Student: The target is 3-dehydroquinate dehydratase from Acidovorax sp.

Target sequence: MTKTVYVLNGPNLNLLGTREPQVYGSQTLADVEQLCTAACARHGLALVFRQSNHEGALVDWIHEAGRLHAAGQLAGVVLNAAAYTHTSVALLDAVKGTGVPVVELHISNVHARESFRHHSYLAGAARAVMCGFGVQGYALAIDGLAQW

Starting minibinder: GAKKAAKELLKIMRAFLKELKKDAKKDKEAVFAKVIVKWAIKMLKRIRGNEKKARSGIKAFRKARKDFKKQKKNGEPFKLVAYQLFYSKND

Predicted starting complex, target first:
């Protein structure tokens, strides 16, 4: 039975590679998907890779992953919630309510940026928080989930 | 110098990895730190000539190891926060 990894990307990550390359580098979200595909293939995992600017879409996708989790079919969720990391009780409650294992992910070191980026609503419910690894953080998170 | 700092960083990372391998048998959260530290050891050669990055790595991994021991003592899941040590082309 093949387990699935959800890689969920929050607002504005569709602009990765063109916006603030000094902060995020020049790799695009398509490049990230390729990294995640390769990482999943190394571990025999299926990949669901999504991005939305809409908080509710991310909530719904966590619920979707939650149903796979209840069925024993989920390896976990890599969640780069972007700005919603710092604002979303809704995402926190979705993670807690479904019990999905989440790796909270940031491409940059958010602790070296604006003070409003220092607090995460998700960190208390996440199994790990990974920031500042660049796009390689996605593959590392998948490697970690694969070894559960 | 840079060689001394890289040697010290390797020593810290290897010691931390040994602890993490022991604990990963019981603690799934230690698995993430193990994966990250193993990767960091592989990438160490990228910072051998950069004393500033090696010194930053020493501080980061000492803190990570201290936090791991504290969280383990308290029965808390380990949460590794690290930033990019190895991939700045603008420095």
């Amino acid at each position: 039975m093949t387990k699935t990894v959800y890689v969920l990307n929050g607002p504005n990550l569709n602009l990765l590679g063109t916006r603030e390359p000094q902060v995020y580098g020049s790799q695009t979200l398509a490049d990230v998907e390729q990294l995640c595909t390769a990482a999943c293939a190394r571990h025999g995992l299926a990949l669901v890779f999504r991005q939305s600017n809409h908080e509710g879409a991310l909530v719904d996708w966590i619920h979707e992953a939650g149903r796979l989790h209840a069925a024993g079919q989920l390896a976990g969720v890599v969640l780069n919630a972007a700005a919603y990391t710092h604002t979303s009780v809704a995402l926190l409650d979705a993670v807690k309510g479904t019990g999905v294992p989440v790796v909270e992910l940031h491409i940059s070191n958010v602790h070296a940026r604006e003070s409003f980026r220092h607090h995460s609503y998700l960190a208390g419910a996440a199994r790990a928080v990974m920031c500042g690894f660049g796009v390689q953080g996605y593959a590392l998170a998948i490697d970690g989930l694969a070894q559960w | 110098g840079a060689k001394k700092a890289a040697k010290e960083l390797l020593k810290i990372m290897r010691a931390f990895l040994k602890e993490l391998k022991k604990d990963a048998k019981k603690d799934k959260e230690a698995v993430f730190a193990k994966v990250i530290v193993k990767w960091a050891i592989k990438m160490l050669k990228r910072i051998r000539g950069n004393e500033k990055k090696a010194r930053s790595g020493i501080k980061a991994f000492r803190k990570a190891r201290k936090d791991f021991k504290k969280q383990k003592k308290n029965g808390e899941p380990f949460k590794l926060v690290a930033y990019q040590l190895f991939y700045s082309k603008n420095d």

Tutor: All the structures and effects we discuss are computed predictions, plausible but unverified by measurement.

Student: If the binder gets the swap W39D, in helix 2, does binding suffer?

Tutor: No, predicted binding actually improves, and this becomes the running best. Tryptophan lies against target F133 and L140, while aspartate keeps only L140 and sits near the like-charged target D143. That hardly explains a gain. The benefit may come from a shift in pose, which brings binder V35, M43 and K79 against target Q147, Q136 and V129, respectively.

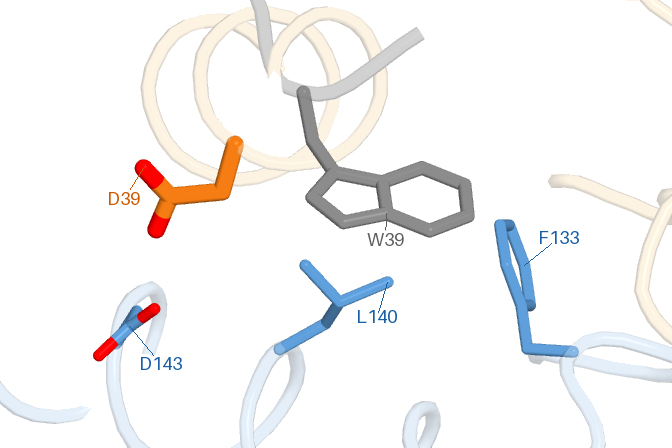
W39D beside target F133, L140 and D143, with the old side chain gray, the new one orange and target residues blue. In every panel, a dashed line is a polar contact in that particular model; the text counts only contacts that most of the models share.

Student: Any binding penalty from Q84F, in a binder loop?

Tutor: None is predicted, and no bonus either, so Q84 stays. Glutamine has no lasting contact here, whereas phenylalanine meets target F133 and makes a backbone hydrogen bond with C131. But the binder shifts, losing contacts from its K79 and Y83, which may cancel the gain.

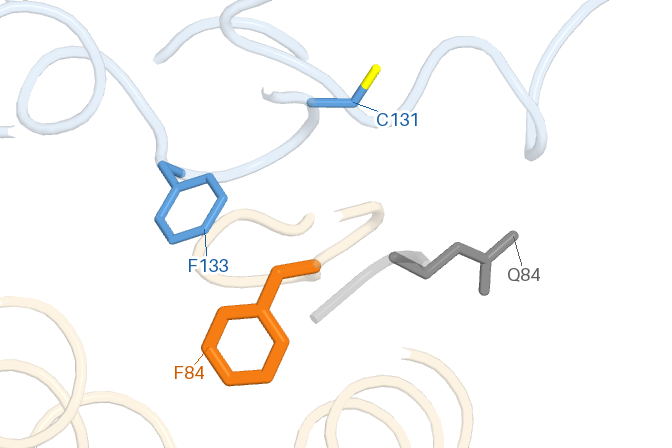
Q84F near target C131 and F133, with the old binder laid onto the new pose.

Student: I'm tempted to drop E29G, in helix 2. Would I miss a better binder?

Tutor: Yes, it is predicted to bind better and becomes the running best. Glycine gives up the glutamate's salt bridge to target R127. However, binder K79 gains hydrogen bonds to the backbone of target G124 and A126, and binder K28 settles against target W148. These plausibly outweigh the lost charge pair.

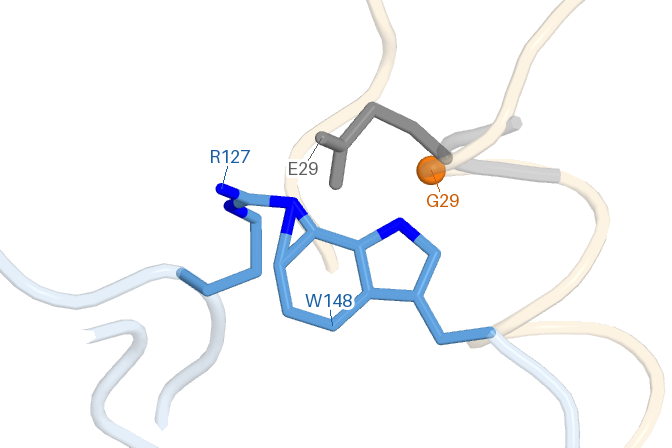
E29G with target R127 and W148.

Student: Would the loop variant Y87F be preferred over the running best?

Tutor: No, the running best is expected to bind better, so Y87 stays. Tyrosine rests against target G134, which phenylalanine only grazes. The hydroxyl is the sole difference, so it may help seat the ring against this target loop.

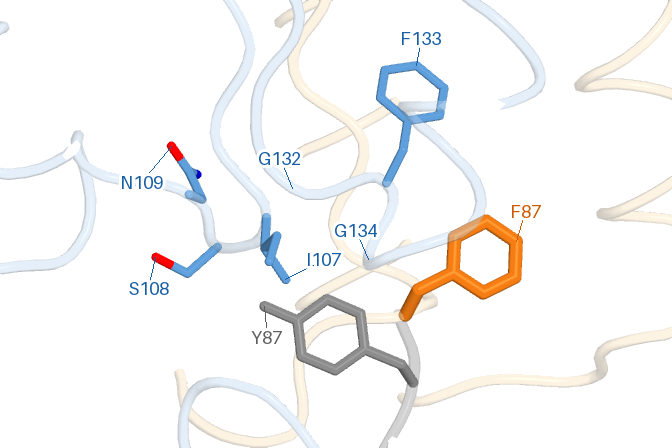
Y87F among target I107, N109, G132 and G134.

Student: Does A82L, in the binder's strand, bind better or worse than the running best?

Tutor: Better, by prediction, and it is carried forward. Both residues pair their backbone with target V129 and C131 and touch F133. The larger leucine probably fills this hydrophobic spot more fully. Binder M43 also gains contact with target F133, and binder Y83 with target V129.

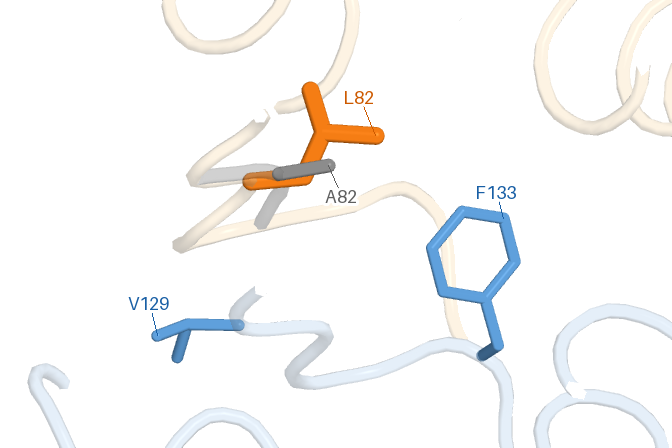
A82L beside target V129 and F133.

Student: If V31N is made in helix 2, does binding suffer?

Tutor: No, modelled binding improves, giving a new running best. Valine simply leans on target Q147, whereas asparagine hydrogen-bonds to that residue's backbone. A small polar side chain seems to suit this spot because it can satisfy a backbone group that valine cannot.

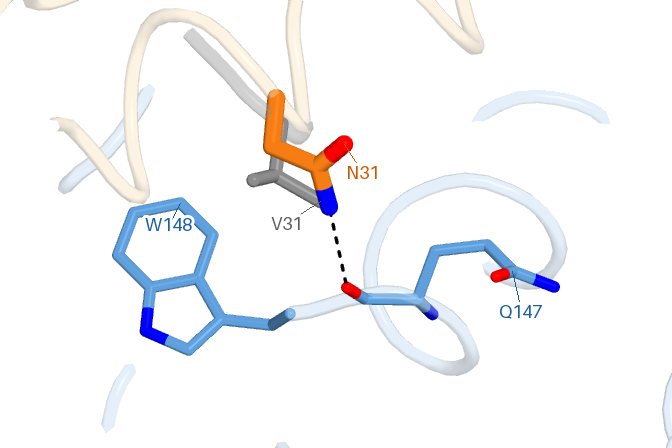
V31N with target Q147 and W148.

Student: Any penalty from L85T, in the loop after the binder's strand?

Tutor: None; it's a predicted bonus, and the swap is kept. Leucine only brushes target N109 and G132, but threonine hydrogen-bonds to N109, probably a better match for that polar amide. Binder Y87 also gains a hydrogen bond to the backbone of target Y24, although binder Q84 loses its backbone pairing with target C131.

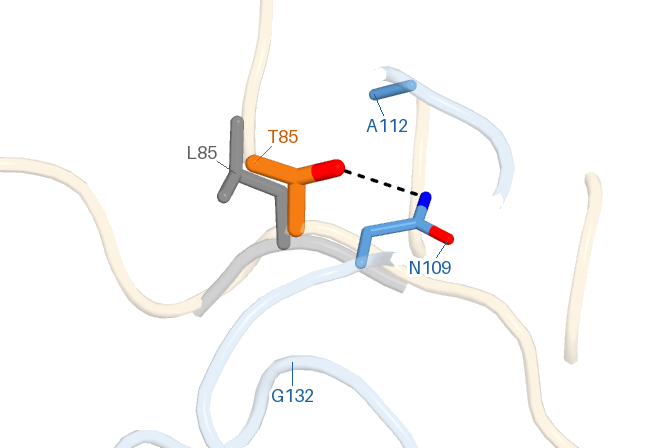
L85T near target N109, A112 and G132.

Student: Would I miss a better binder by dropping L80Y, just before the binder's strand?

Tutor: No, drop it; predicted binding declines sharply. Tyrosine keeps the backbone bond to target V129 and adds contact with M130. Further along, though, binder Q84 leaves target F133, and binder T85 and Y87 lose their hydrogen bonds to target N109 and Y24. Accommodating the ring may unsettle that whole stretch.

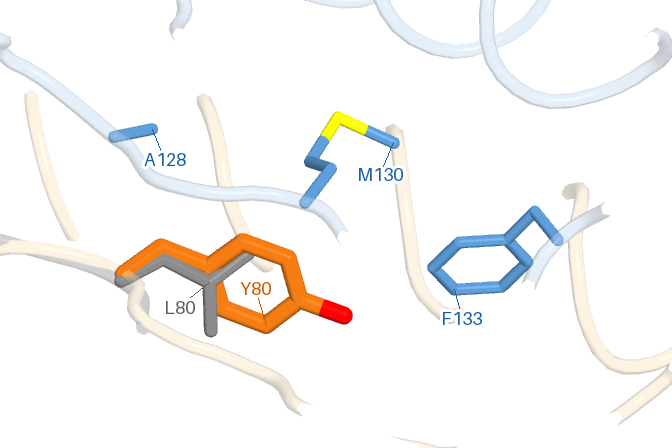
L80Y with target A128, M130 and F133.

Student: Would Y83H, in the binder's strand, be preferred over the running best?

Tutor: No, neither is predicted to bind better, so Y83 remains. Tyrosine lies against target V110, H111, V129 and C131. Histidine keeps H111 and C131 and forms hydrogen bonds with N109 and H111, apparently a fair trade of packing for polar contacts.

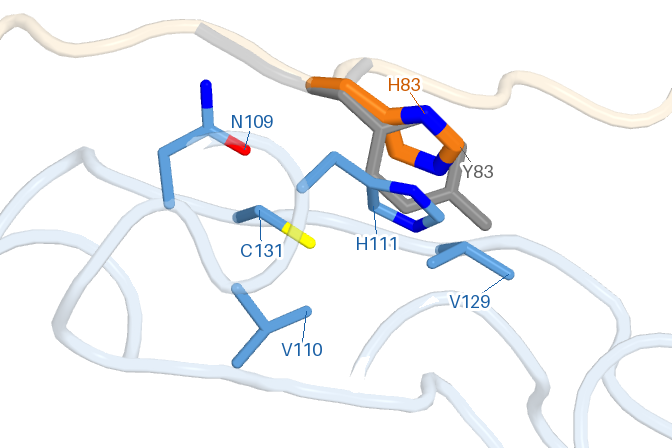
Y83H among target N109, V110, H111, V129 and C131.

Student: Does K89I, near the binder's C-terminus, bind better or worse than the running best?

Tutor: Worse, in the predictions, so K89 stays. Lysine reaches target Q22 and V23, while the shorter, branched isoleucine reaches only V23. The binder loop also rearranges, with T85 taking over Q84's contacts to target C131, G132 and F133. Either change could account for the loss.

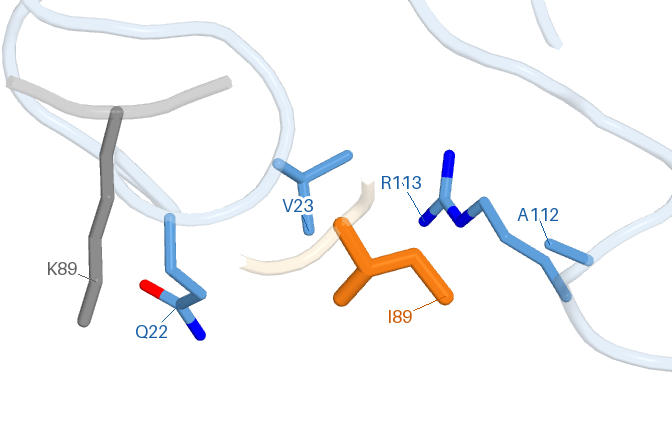
K89I near target Q22, V23, A112 and R113, with the old binder laid onto the new pose.

Student: If I36W is made in helix 2, does binding suffer?

Tutor: Yes, predicted binding suffers badly, and I36 stays. Isoleucine sits against target M130 and L140; tryptophan touches both and adds F133. Yet binder M43, R46 and K89 lose their respective contacts with target F133, Q136 and V23. The patch is hydrophobic, but so large a ring may crowd out its neighbors.

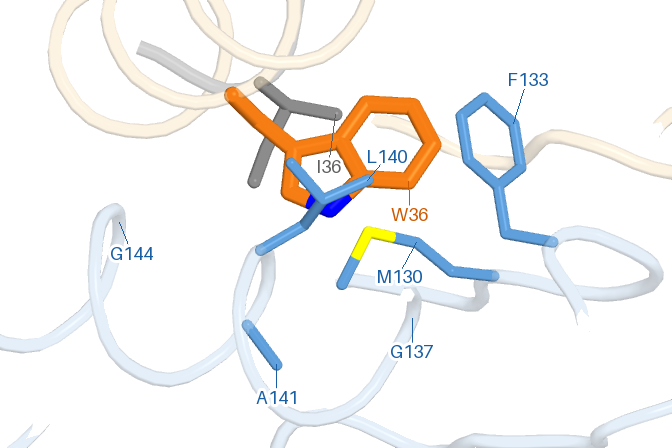
I36W among target M130, F133, L140 and G144.

Student: Any binding penalty from Y83P, in the binder's strand?

Tutor: Yes, a large predicted penalty, so it is set aside. The tyrosine's packing disappears, and proline scarcely reaches target G132. The pose shifts, and binder K79 loses its hydrogen bonds to target A123 and G124. Unlike tyrosine or histidine, proline has neither an aromatic ring nor a backbone NH, so it probably undermines both the packing and the strand.

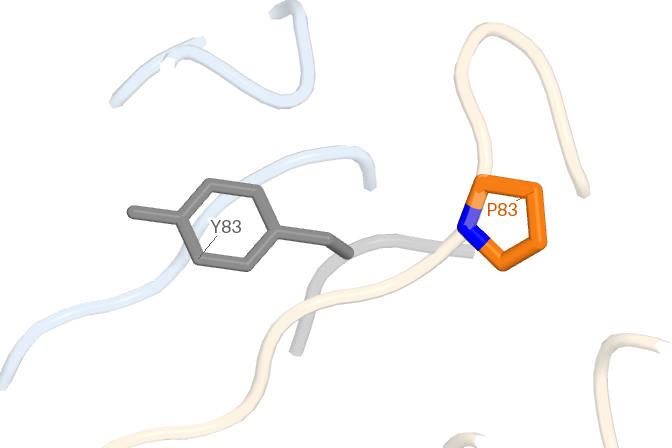
Y83P, with the old binder laid onto the new pose and no target residue close enough to be drawn.

Student: I'm tempted to drop M43S, in helix 2. Would I miss a better binder?

Tutor: No, drop it; computed binding declines. Methionine spans target F133 and L140, while serine holds no consistent contact, probably being too short and polar for that oily surface. Binder R46 also leaves target Q136, and binder T85 loses its hydrogen bond to target N109.

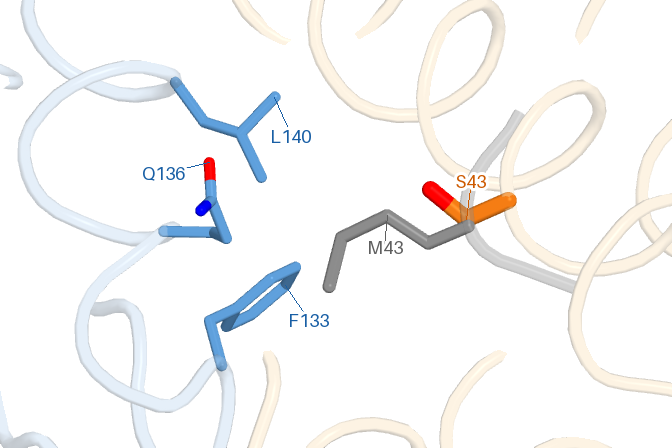
M43S with target F133, Q136 and L140.

Student: Would the strand variant L82I be preferred over the running best?

Tutor: No, predicted binding is about the same, so L82 stays. Isoleucine preserves the backbone pairing with target V129 and C131 and the contact with F133. Given leucine's advantage over alanine, hydrophobic bulk seems to matter more here than where the side chain branches.

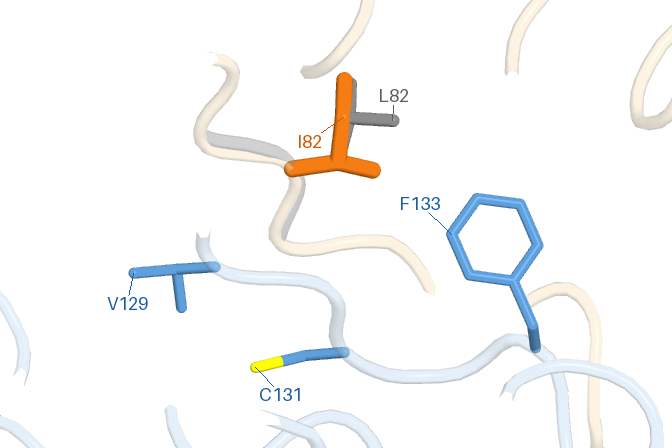
L82I beside target V129, C131 and F133.

Student: Does F32Q, in helix 2, bind better or worse than the running best?

Tutor: Worse, as modelled, so F32 is retained. Phenylalanine nestles among target V103, A128, M130, G144, L145 and W148, and glutamine keeps only G144 and W148. A polar amide is presumably a poor substitute for a ring in this hydrophobic pocket.

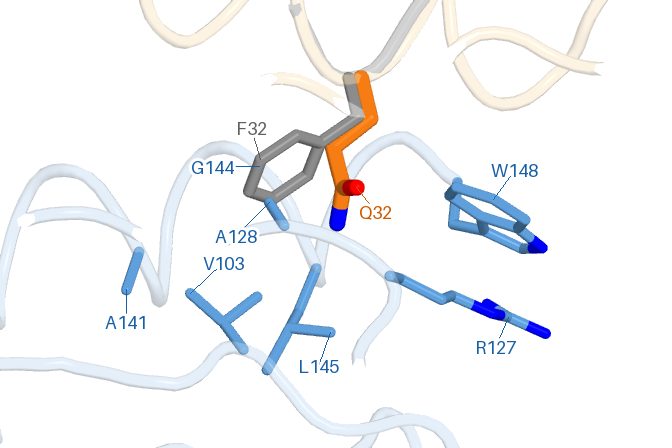
F32Q among target V103, A128, G144, L145 and W148.

Student: If L80P is made in the loop before the binder's strand, does binding suffer?

Tutor: Yes, predicted binding suffers greatly, so the running best stands. The backbone bond to target V129 survives, and proline adds contact with A128. But binder K79 loses its hydrogen bond to target A126, and binder M43 and R46 leave target F133 and Q136. Replacing leucine may alter how the strand and helix sit together.

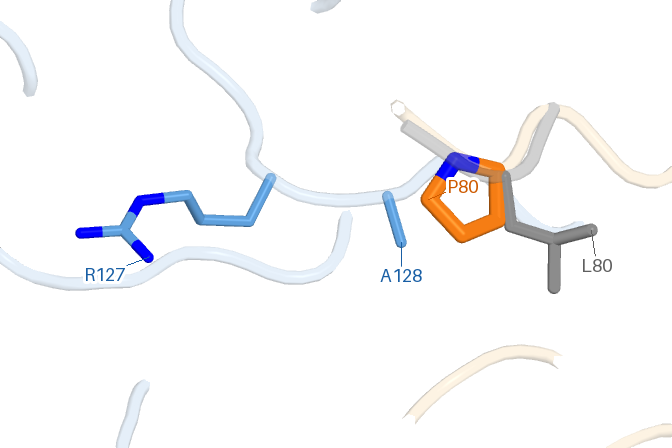
L80P near target R127 and A128.

Student: Any penalty from L80Q, at the same position?

Tutor: Yes, a heavy one is predicted, so L80 stays. Glutamine keeps the backbone bond to target V129, and binder Y83 and Q84 even gain hydrogen bonds, but binder M43, R46 and Y83 lose packing. The contacts at position 80 don't explain why tyrosine, proline and glutamine all fare so poorly. Leucine may support the binder's own fold, positioning other residues for the target.

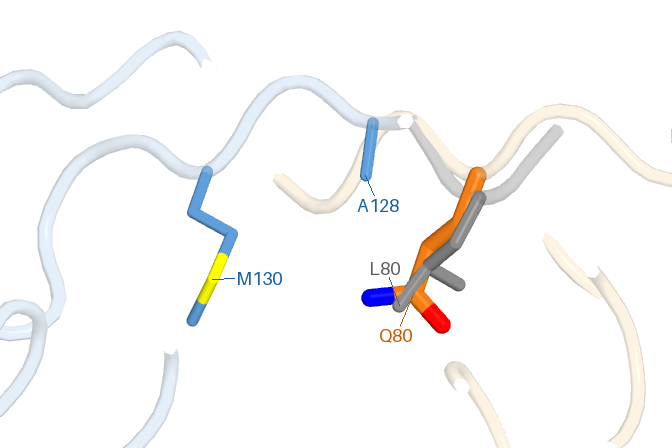
L80Q with target A128 and M130.

Student: Which design comes out best overall?

Tutor: The variant carrying E29G/V31N/W39D/A82L/L85T. It is predicted to bind far better than the start, and its interface is modelled with confidence.

Its sequence: GAKKAAKELLKIMRAFLKELKKDAKKDKGANFAKVIVKDAIKMLKRIRGNEKKARSGIKAFRKARKDFKKQKKNGEPFKLVLYQTFYSKND

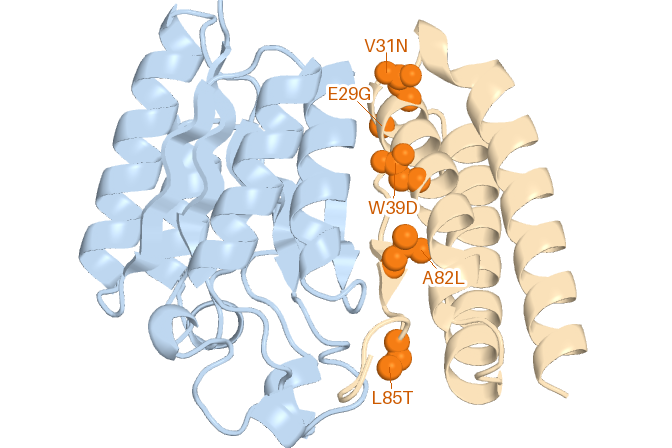
The whole final complex, with the target pale blue, the binder pale orange and the side chains that differ from the start as orange spheres.

Student: So what does this target want from a binder?

Tutor: The predictions favor a helix covering the hydrophobic surface around target M130, F133, L140 and W148, alongside a strand whose backbone pairs with target V129 and C131.

On the binder's helix, they favor an aromatic ring at 32, a moderately sized aliphatic side chain at 36 and a long hydrophobic one at 43, with asparagine at 31 to bond to the target backbone. Glycine at 29 and aspartate at 39 are also preferred, though probably for indirect reasons.

In and around the binder's strand, they favor leucine at 80, leucine or isoleucine at 82, and tyrosine or histidine at 83. The flanking loops contribute hydrogen bonds from binder K79, T85 and Y87, and the long reach of K89.

They argue against proline in the strand, replacing binder L80, tryptophan at 36, polar swaps at 32 or 43, and removing the hydroxyl at 87. An added contact is not enough on its own: swaps that gain one locally can fare much worse when the rest of the interface gives way.